# Antibody Fv replacements against a glucose transporter EIIB domain

A helix-borne aspartate marks this site, with other acidic residues on one side and a hydrophobic strand on the other. The target is the EIIB type-1 domain of the glucose-specific PTS component EIIBCA from Corynebacterium glutamicum. All structures and binding effects here are computed, and none is measured.

Target: MASKLTTTSQHILENLGGPDNITSMTHCATRLRFQVKDQSIVDQQEIDSDPSVLGVVPQGSTGMQVVMGGSVANYYQEILKLDGMKHFA

Starting Fv: VH: QVQLVQSGAEVKKPGASVKVSCKASGYTFLVSNIHWVRQAPGQGLEWMGYIIPYAGAASYHQNFKDRVTMTRDTSISTAYMELSRLRSDDTAVYYCARELKDEDGPAGFYIWGQGTTVTVSS VL: DIVMSQSPSSLSASVGDRVTITCKSSQSILSSFHKKDALAWYQQKPGKSPKLLIYWASTRESGVPDRFSGSGSGTDFTLTISSLQPEDFATYYCQQTRSLWTFGQGTKLEIK

Folding the sequences together gives this model.
Amino acid sequence: MASKLTTTSQHILENLGGPDNITSMTHCATRLRFQVKDQSIVDQQEIDSDPSVLGVVPQGSTGMQVVMGGSVANYYQEILKLDGMKHFA
Amino acid sequence: QVQLVQSGAEVKKPGASVKVSCKASGYTFLVSNIHWVRQAPGQGLEWMGYIIPYAGAASYHQNFKDRVTMTRDTSISTAYMELSRLRSDDTAVYYCARELKDEDGPAGFYIWGQGTTVTVSS
Amino acid sequence: DIVMSQSPSSLSASVGDRVTITCKSSQSILSSFHKKDALAWYQQKPGKSPKLLIYWASTRESGVPDRFSGSGSGTDFTLTISSLQPEDFATYYCQQTRSLWTFGQGTKLEIK
């Protein structure tokens, strides 16, 4: 069985439109910070439906922030391990 | 008792700004998101956006994003909604509402403020 | 935005009647994570703020009388009041929470 850390990380990535939609990824203390190619394919409220996610906030025309309740760095590292994401390391 | 208490009624002229406050009590302010919803006279409910108190981040409906700012002050458990460049069709009752987010995620608004009437007239 | 269309716009009924109000979404509001439709129902009395009745299409909020029930799936949803009481005369709104938080236009329930 996949962990909650892995399951949430996969769900976030899928609903951001997958690795091909991501142009950069960083984080701060509370947020995963993405730049995406196409904001319109991001399913913001599907990401927000995970109890580990406090909300999803678009920034400008390409930014997408996923606000976590805690352990942001662990989610960041887990997403880097997913297929198609390792080159952002 | 859990409640949201809003600031009093405002009368404004076109072109002005209004800032409505929403003070939370009876729960830990940081654990729930606060939404803003307005209702023009005789009309339905219109969602405007929300603030995430934990992070201070806000997300706005496209119709308002150029004119609305949602903020909070965690030291007094208060959320704010400021709407600028007011027009007569901004006349409405403005509500803050607490999101129900249980183990199954966001599910609607179960606690509402009493509403703040904003009248925009020349 | 997902459009929520309520029917009827208004209706008149008597105490003790069974009342149904419908709400249709312009597209599916199913949350794939939760396997539940992201639909809420609210009651609003004149001069008062809305009160949550139902969420996830069929789950009754705490303190809401069991004469209120929600049903439906996909795009078609129903609020039922099984035996209308004097305090139930109000305006009722549906709301989807799948993509933004959009409301139906409301259904006014009046005493006959």

Numbering is sequential along each chain. Binder residues carry VH or VL, and unlabelled residues belong to the target. At the start, CDR-H3 faces that aspartate, Asp48, while CDR-H2 covers the strand around Leu54 and the VL loops meet Gln45, Glu46 and Ser49.

Candidate 1. VH S32G/E99L/K101Y | predicted affinity flag: down. Tyrosine cannot keep the salt bridge from VH Lys101 to Asp48, and the lysine also hydrogen-bonds to the Asp48 and Val53 backbones. No reliable pose emerges. Losing the lysine is a plausible cause, though it is not isolated.

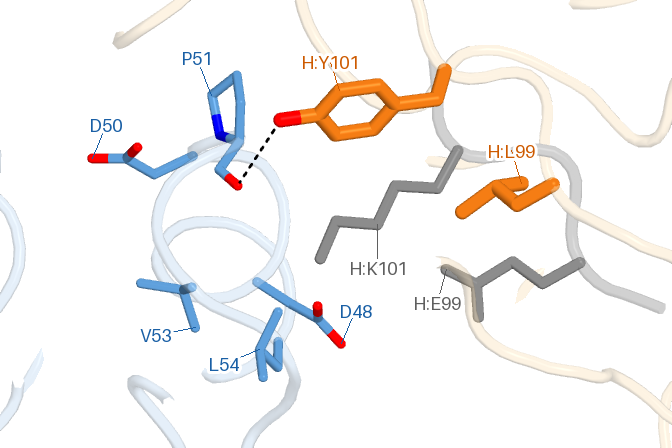
VH K101Y/E99L near Asp48, Val53 and Leu54, with old side chains gray, new ones orange and target residues blue. Each close-up shows one of several predicted models, with close polar atoms joined by dashes; some don't hold up in repeat predictions, and the text doesn't count them.

Candidate 2. With VH Y50Q and VL S31N/H34Y in place, the target is predicted to be engaged about as well as by the running best, which stays. The VH Tyr50 hydrogen bond to the Val56 backbone disappears, while VL Asn31 bonds to Ser49 and VL Tyr34 rests against it. Gains and losses may cancel.

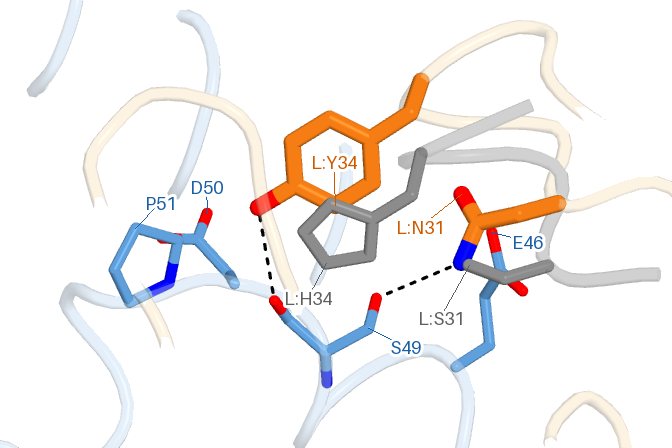
VL H34Y/S31N beside Glu46, Ser49, Asp50 and Pro51.

Candidate 3. VH A57W/G105N with VL F33R is predicted to destabilize the complex. VL Phe33 lies against His11, Ser49, Asp50 and Pro51, where a flexible cation may substitute poorly for a flat ring. Both VH positions also grow, and the binding geometry is too uncertain to assign blame.

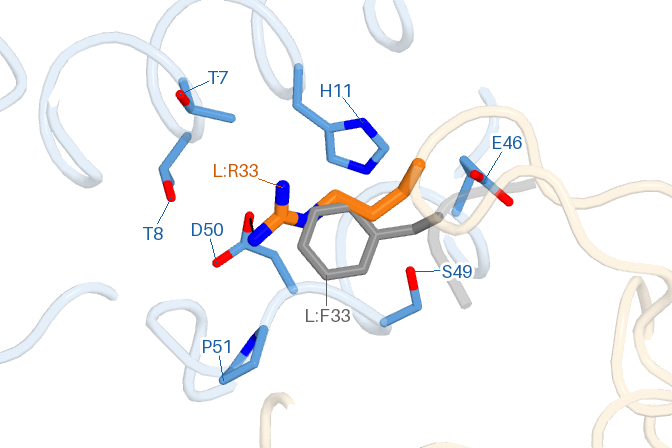
VL F33R near His11, Ser49, Asp50 and Pro51.

Candidate 4. Relative to the running best, VH E99Q seems to slightly favor complex formation in the model. VH Glu99 holds a negative charge close to Asp48. Glutamine makes no steady contact here, but it removes that charge at similar size, probably easing repulsion. The replacement is carried forward.

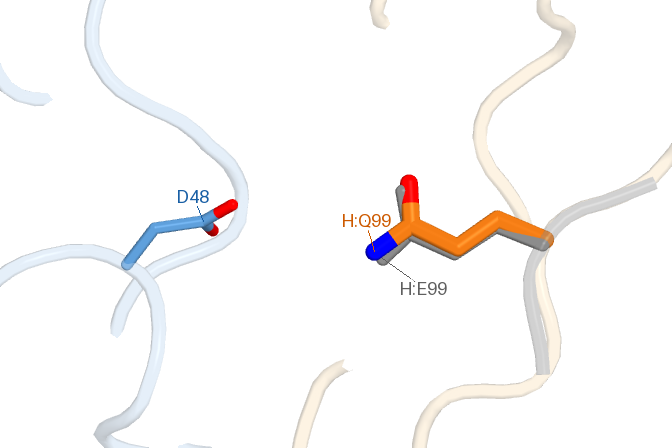
VH E99Q beside Asp48.

Candidate 5. The verdict on VL S31E/F33L/L100N is reduced predicted binding. VL Leu33 keeps the ring's contacts with His11 and Asp50 but loses Pro51 and the backbone bond to Glu46. VL Glu31 brings a like charge near Glu46. New hydrogen bonds to Ser49 and Gln45 apparently do not compensate.

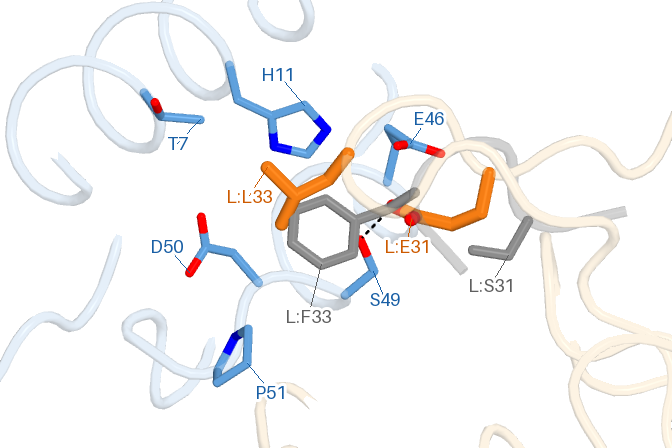
VL F33L/S31E near His11, Glu46, Ser49 and Asp50.

Candidate 6. VH I52R/A58V, VL R98Q | predicted affinity flag: sharply down. A charge replaces VH Ile52 against Leu54, Gly55 and Val67, and VL Arg98 gives up its salt bridges to Asp43 and Glu46. Either could hurt, but the Fv cannot be placed with confidence.

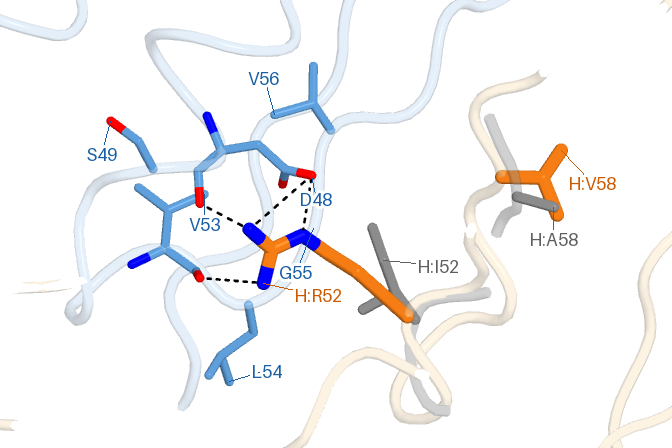
VH I52R/A58V near Asp48, Leu54 and Gly55, with the old binder overlaid on the new pose.

Candidate 7. With VH Y54M in place, predicted engagement roughly matches the running best, so tyrosine stays. Its ring covers Thr30, Leu54 and Gly69, whereas methionine retains only Leu54. A smaller hydrophobic footprint seems tolerable here.

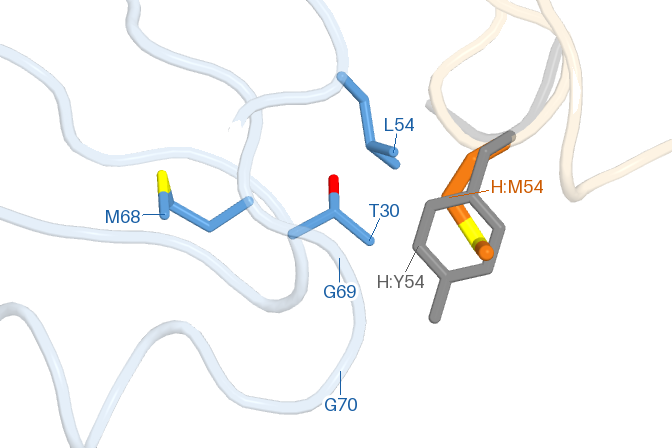
VH Y54M beside Thr30, Leu54 and Gly69.

Candidate 8. VH E103A with VL R98N/S99K is predicted to stabilize the complex, and all three are carried forward. VL Asn98 loses the salt bridges to Asp43 and Glu46, VL Lys99 only grazes Gln45, and VH Ala103 only grazes Pro51. These contacts do not explain the gain, though removing a negative charge near an acidic surface may help.

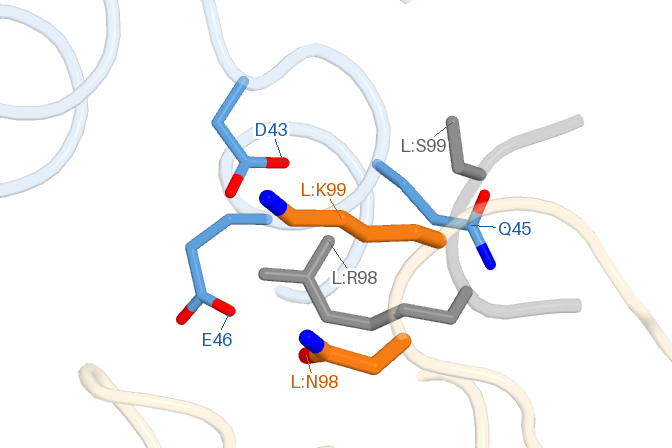
VL R98N/S99K near Asp43, Gln45 and Glu46.

Candidate 9. Relative to the running best, VH I52W seems to disfavor the modelled complex. VH Ile52 now rests only on Gly55, and tryptophan adds Leu54, Val57 and Val67. However, VH Tyr54 loses Thr30, Leu54 and Val67, suggesting that the bulky indole displaces its neighbor.

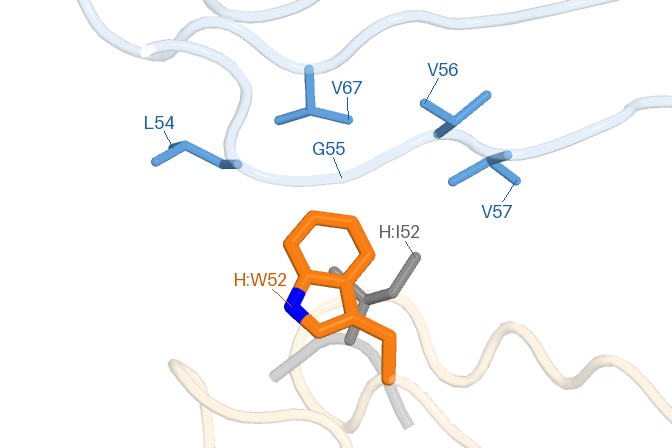
VH I52W against Leu54, Gly55, Val57 and Val67.

Candidate 10. The verdict on VH A57K with VL S32E/H34R is greatly reduced predicted binding. Charges replace VH Ala57 against Val57, VL Ser32 bonded to Glu46, and VL His34 bonded to the Ser49 backbone. Repulsion between VL Glu32 and Glu46 is plausible, but no dependable structure confirms it.

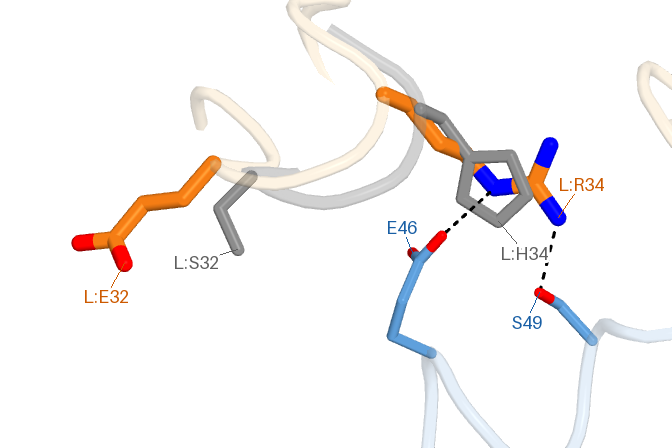
VL H34R/S32E near Glu46 and Ser49, with the old binder overlaid on the new pose.

Candidate 11. VH I52H, VL S31R/F33N | predicted affinity flag: down. VH His52 gains a bond to the Val56 backbone, and VL Arg31 forms salt bridges with Asp43 and Glu46. VL Asn33 bonds to Asn15 but abandons the phenylalanine's seat on His11 and Asp50, a loss that may outweigh the polar gains.

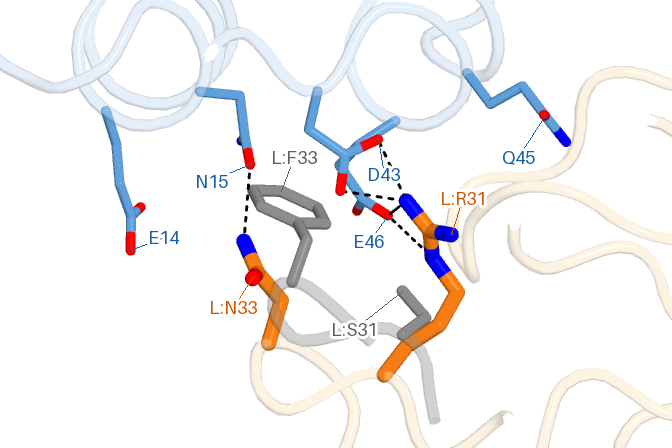
VL F33N/S31R near Asn15, Asp43 and Glu46, with the old binder overlaid on the new pose.

Candidate 12. VH A55F/G105F with VL K99D is predicted to strongly destabilize the complex. The original residues make only glancing contacts, VH Ala55 near Val57 and Val67, VH Gly105 near Ser49, and VL Lys99 near Gln45. No trustworthy pose results. The rings may lack room, and the aspartate may be repelled.

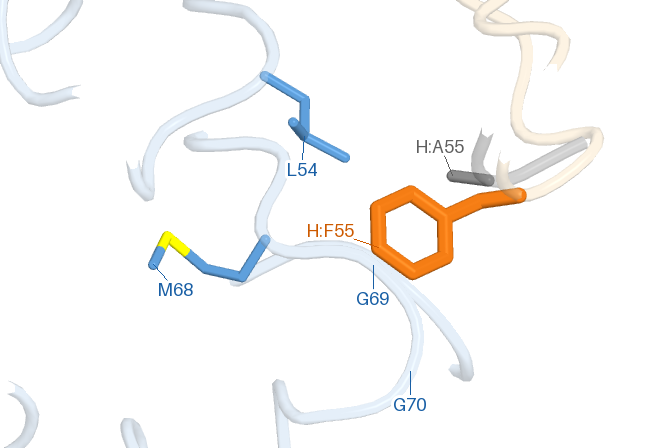
VH A55F near Leu54, Met68 and Gly69, with the old binder overlaid on the new pose.

Candidate 13. Relative to the running best, VH Q99L seems to strongly disfavor the modelled complex. In the running best, VH Gln99 now hydrogen-bonds to Asp48, which leucine cannot do. Together with candidate 4, this suggests that neutrality is not enough and the carboxylate needs a polar partner.

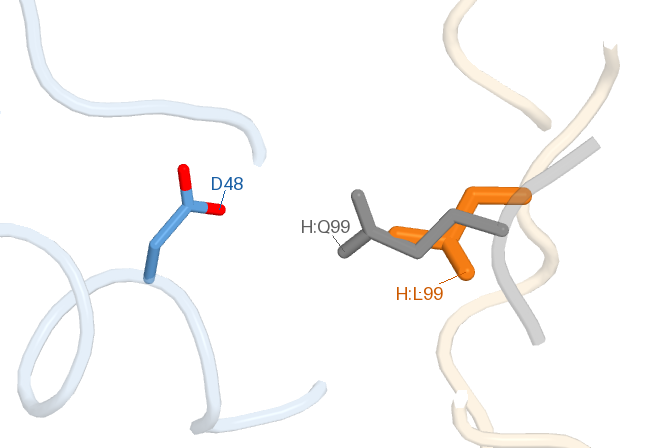
VH Q99L beside Asp48.

Candidate 14. The verdict on VH D102G/A103E/P106G is greatly reduced predicted binding. The contact of VH Pro106 with Ser49 vanishes, and VH Lys101 no longer leans on Asp48. The glycines may loosen CDR-H3, while the negative charge moves from VH position 102 to 103, both at the edge of Pro51.

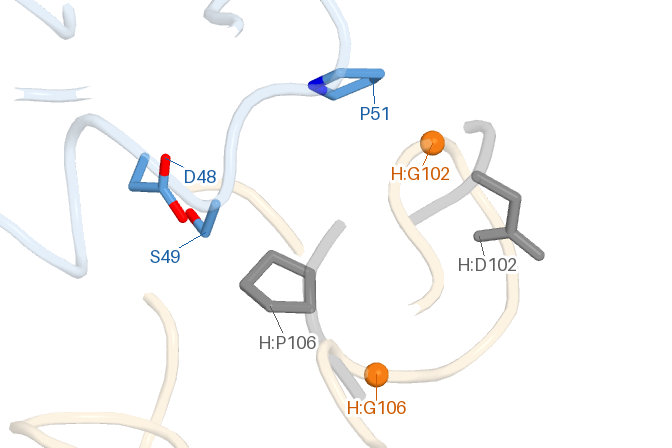
VH P106G/D102G near Asp48, Ser49 and Pro51.

Candidate 15. VH K101Y/D102G, VL S31H | predicted affinity flag: sharply down. This removes the VH Lys101 side chain that pairs with Asp48 and bonds to the Val53 backbone, along with the VL Ser31 hydroxyl that bonds to Glu46. The new arrangement is unresolved, so their separate costs are unknown.

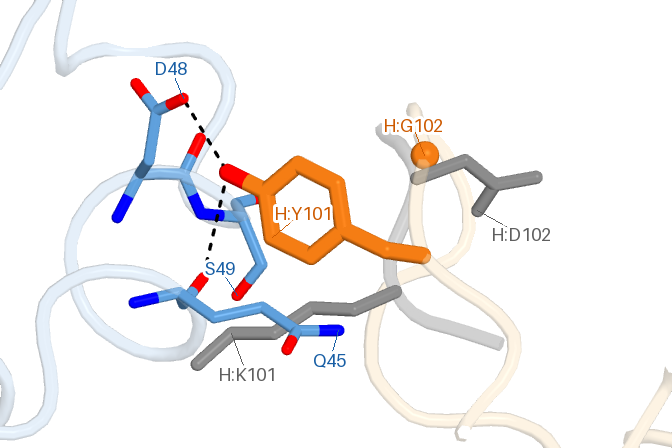
VH K101Y/D102G near Gln45, Asp48 and Ser49, with the old binder overlaid on the new pose.

Candidate 16. With VH Q99L/K101Y and VL K99R in place, predicted engagement is far worse than for the running best. Asp48 loses both VH Gln99 and VH Lys101 as partners, and no convincing pose forms. Those losses probably matter more than the conservative VL exchange near Gln45.

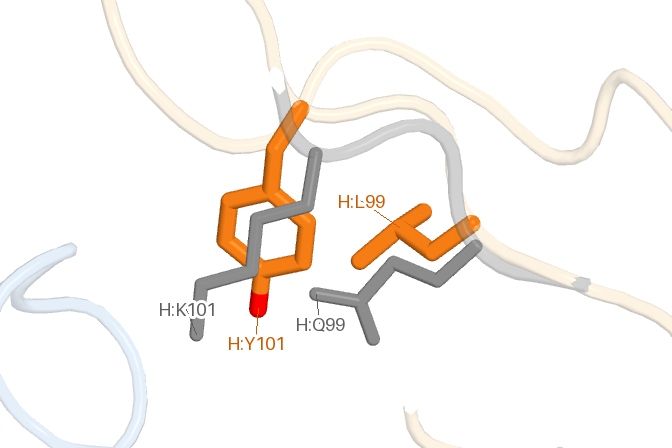
VH K101Y/Q99L, with the old binder overlaid on the new pose and no target residue close enough to draw.

Candidate 17. VH I52Y/Y54I with VL W101Y is predicted to strongly destabilize the complex. VH Tyr52 spreads onto Asp48 and Val56, and VL Tyr101 adds a bond to Gln45. VH Ile54 keeps Leu54 but loses Thr30, Val67 and Gly69. Since methionine is tolerated there with similarly narrow contact, isoleucine's branching or the other replacements may be responsible.

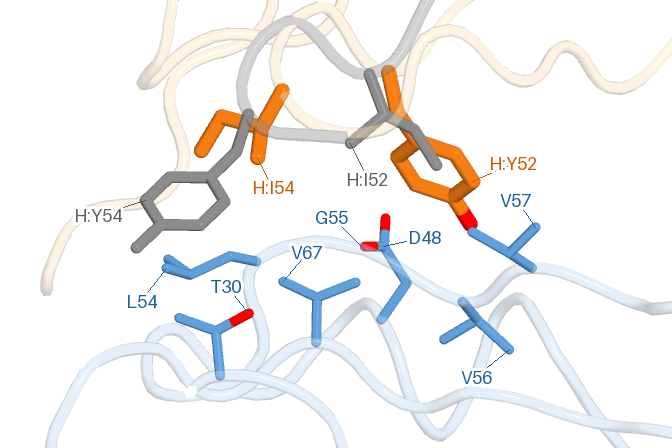
VH I52Y/Y54I near Thr30, Asp48, Leu54 and Gly55.

Candidate 18. Relative to the running best, VL N98R/K99S/L100G seems to strongly favor the modelled complex, and it is carried forward. The first two replacements restore starting residues, with VL Arg98 again bridging Asp43 and Glu46. VL Gly100 keeps the backbone bond to Gln45, which needs no side chain. Glycine may help the loop settle, but its share is not isolated.

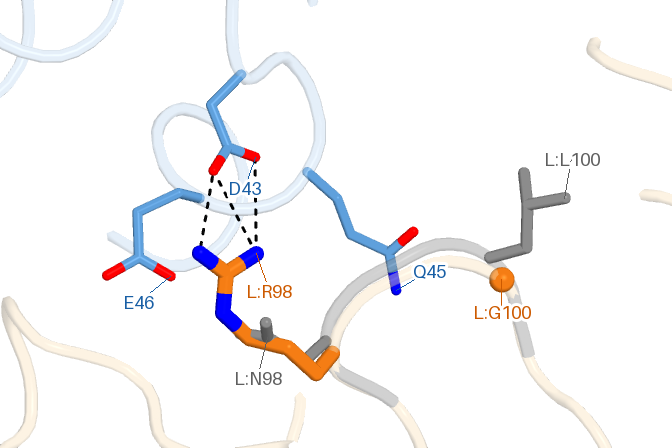
VL N98R/L100G beside Asp43, Gln45 and Glu46.

Candidate 19. The verdict on VH A103E is greatly reduced predicted binding. VH Ala103 merely brushes Pro51, yet glutamate leaves the Fv without a reliable placement. Direct contacts do not explain this, and longer-range repulsion from the acidic site is a reasonable inference. The result supports a role for VH E103A in candidate 8.

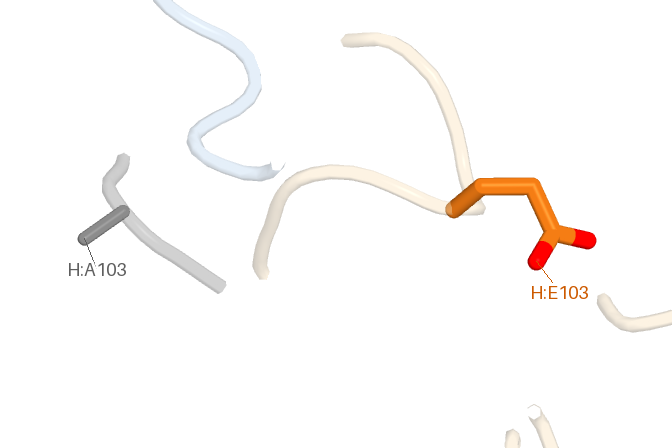
VH A103E, with the old binder overlaid on the new pose and no target residue close enough to draw.

The overall best is candidate 18, which differs from the start by VH E99Q/E103A and VL L100G. It is predicted to bind far better than the starting Fv, with a confidently modelled interface.

Final Fv: VH: QVQLVQSGAEVKKPGASVKVSCKASGYTFLVSNIHWVRQAPGQGLEWMGYIIPYAGAASYHQNFKDRVTMTRDTSISTAYMELSRLRSDDTAVYYCARQLKDADGPAGFYIWGQGTTVTVSS VL: DIVMSQSPSSLSASVGDRVTITCKSSQSILSSFHKKDALAWYQQKPGKSPKLLIYWASTRESGVPDRFSGSGSGTDFTLTISSLQPEDFATYYCQQTRSGWTFGQGTKLEIK

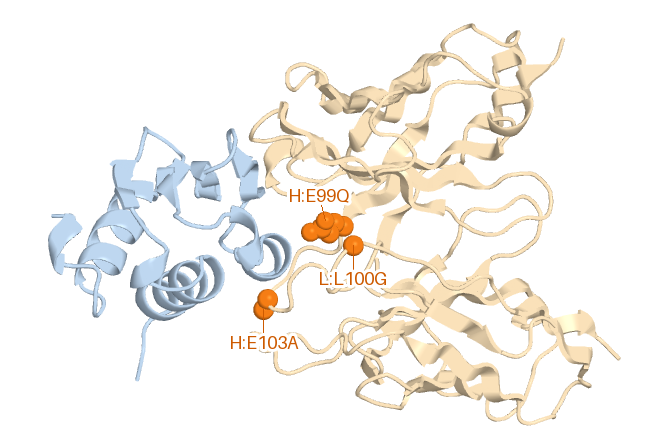
The final complex, with the target pale blue, the binder pale orange and side chains that differ from the start as orange spheres.

The predictions favor cations and neutral hydrogen-bond donors along the target's acidic stretch. VL Arg98 pairs with Asp43 and Glu46, VL Ser31 and VL Ser32 bond to Glu46, and VL His34 bonds to Ser49. VH Gln99 serves Asp48, and VH Lys101 reaches the Val53 backbone. Gln45 is held by VL Trp101 and the backbones of VL Thr97 and VL Gly100.

Around that polar center, they favor fitted hydrophobic side chains: VL Phe33 against Thr7, His11 and Asp50, VH Pro106 on Ser49, and VH Ile52, VH Tyr54 and VH Ala57 along the strand. Methionine is tolerated at VH position 54.

Single replacements argue against glutamate at VH position 103, leucine or (mildly) glutamate at VH position 99, and tryptophan at VH position 52. Combined replacements suggest, less firmly, keeping VH Lys101 and VL Phe33 and avoiding new acids near Glu46. Extra contacts alone do not improve predicted binding when they come at the expense of a neighbor's fit.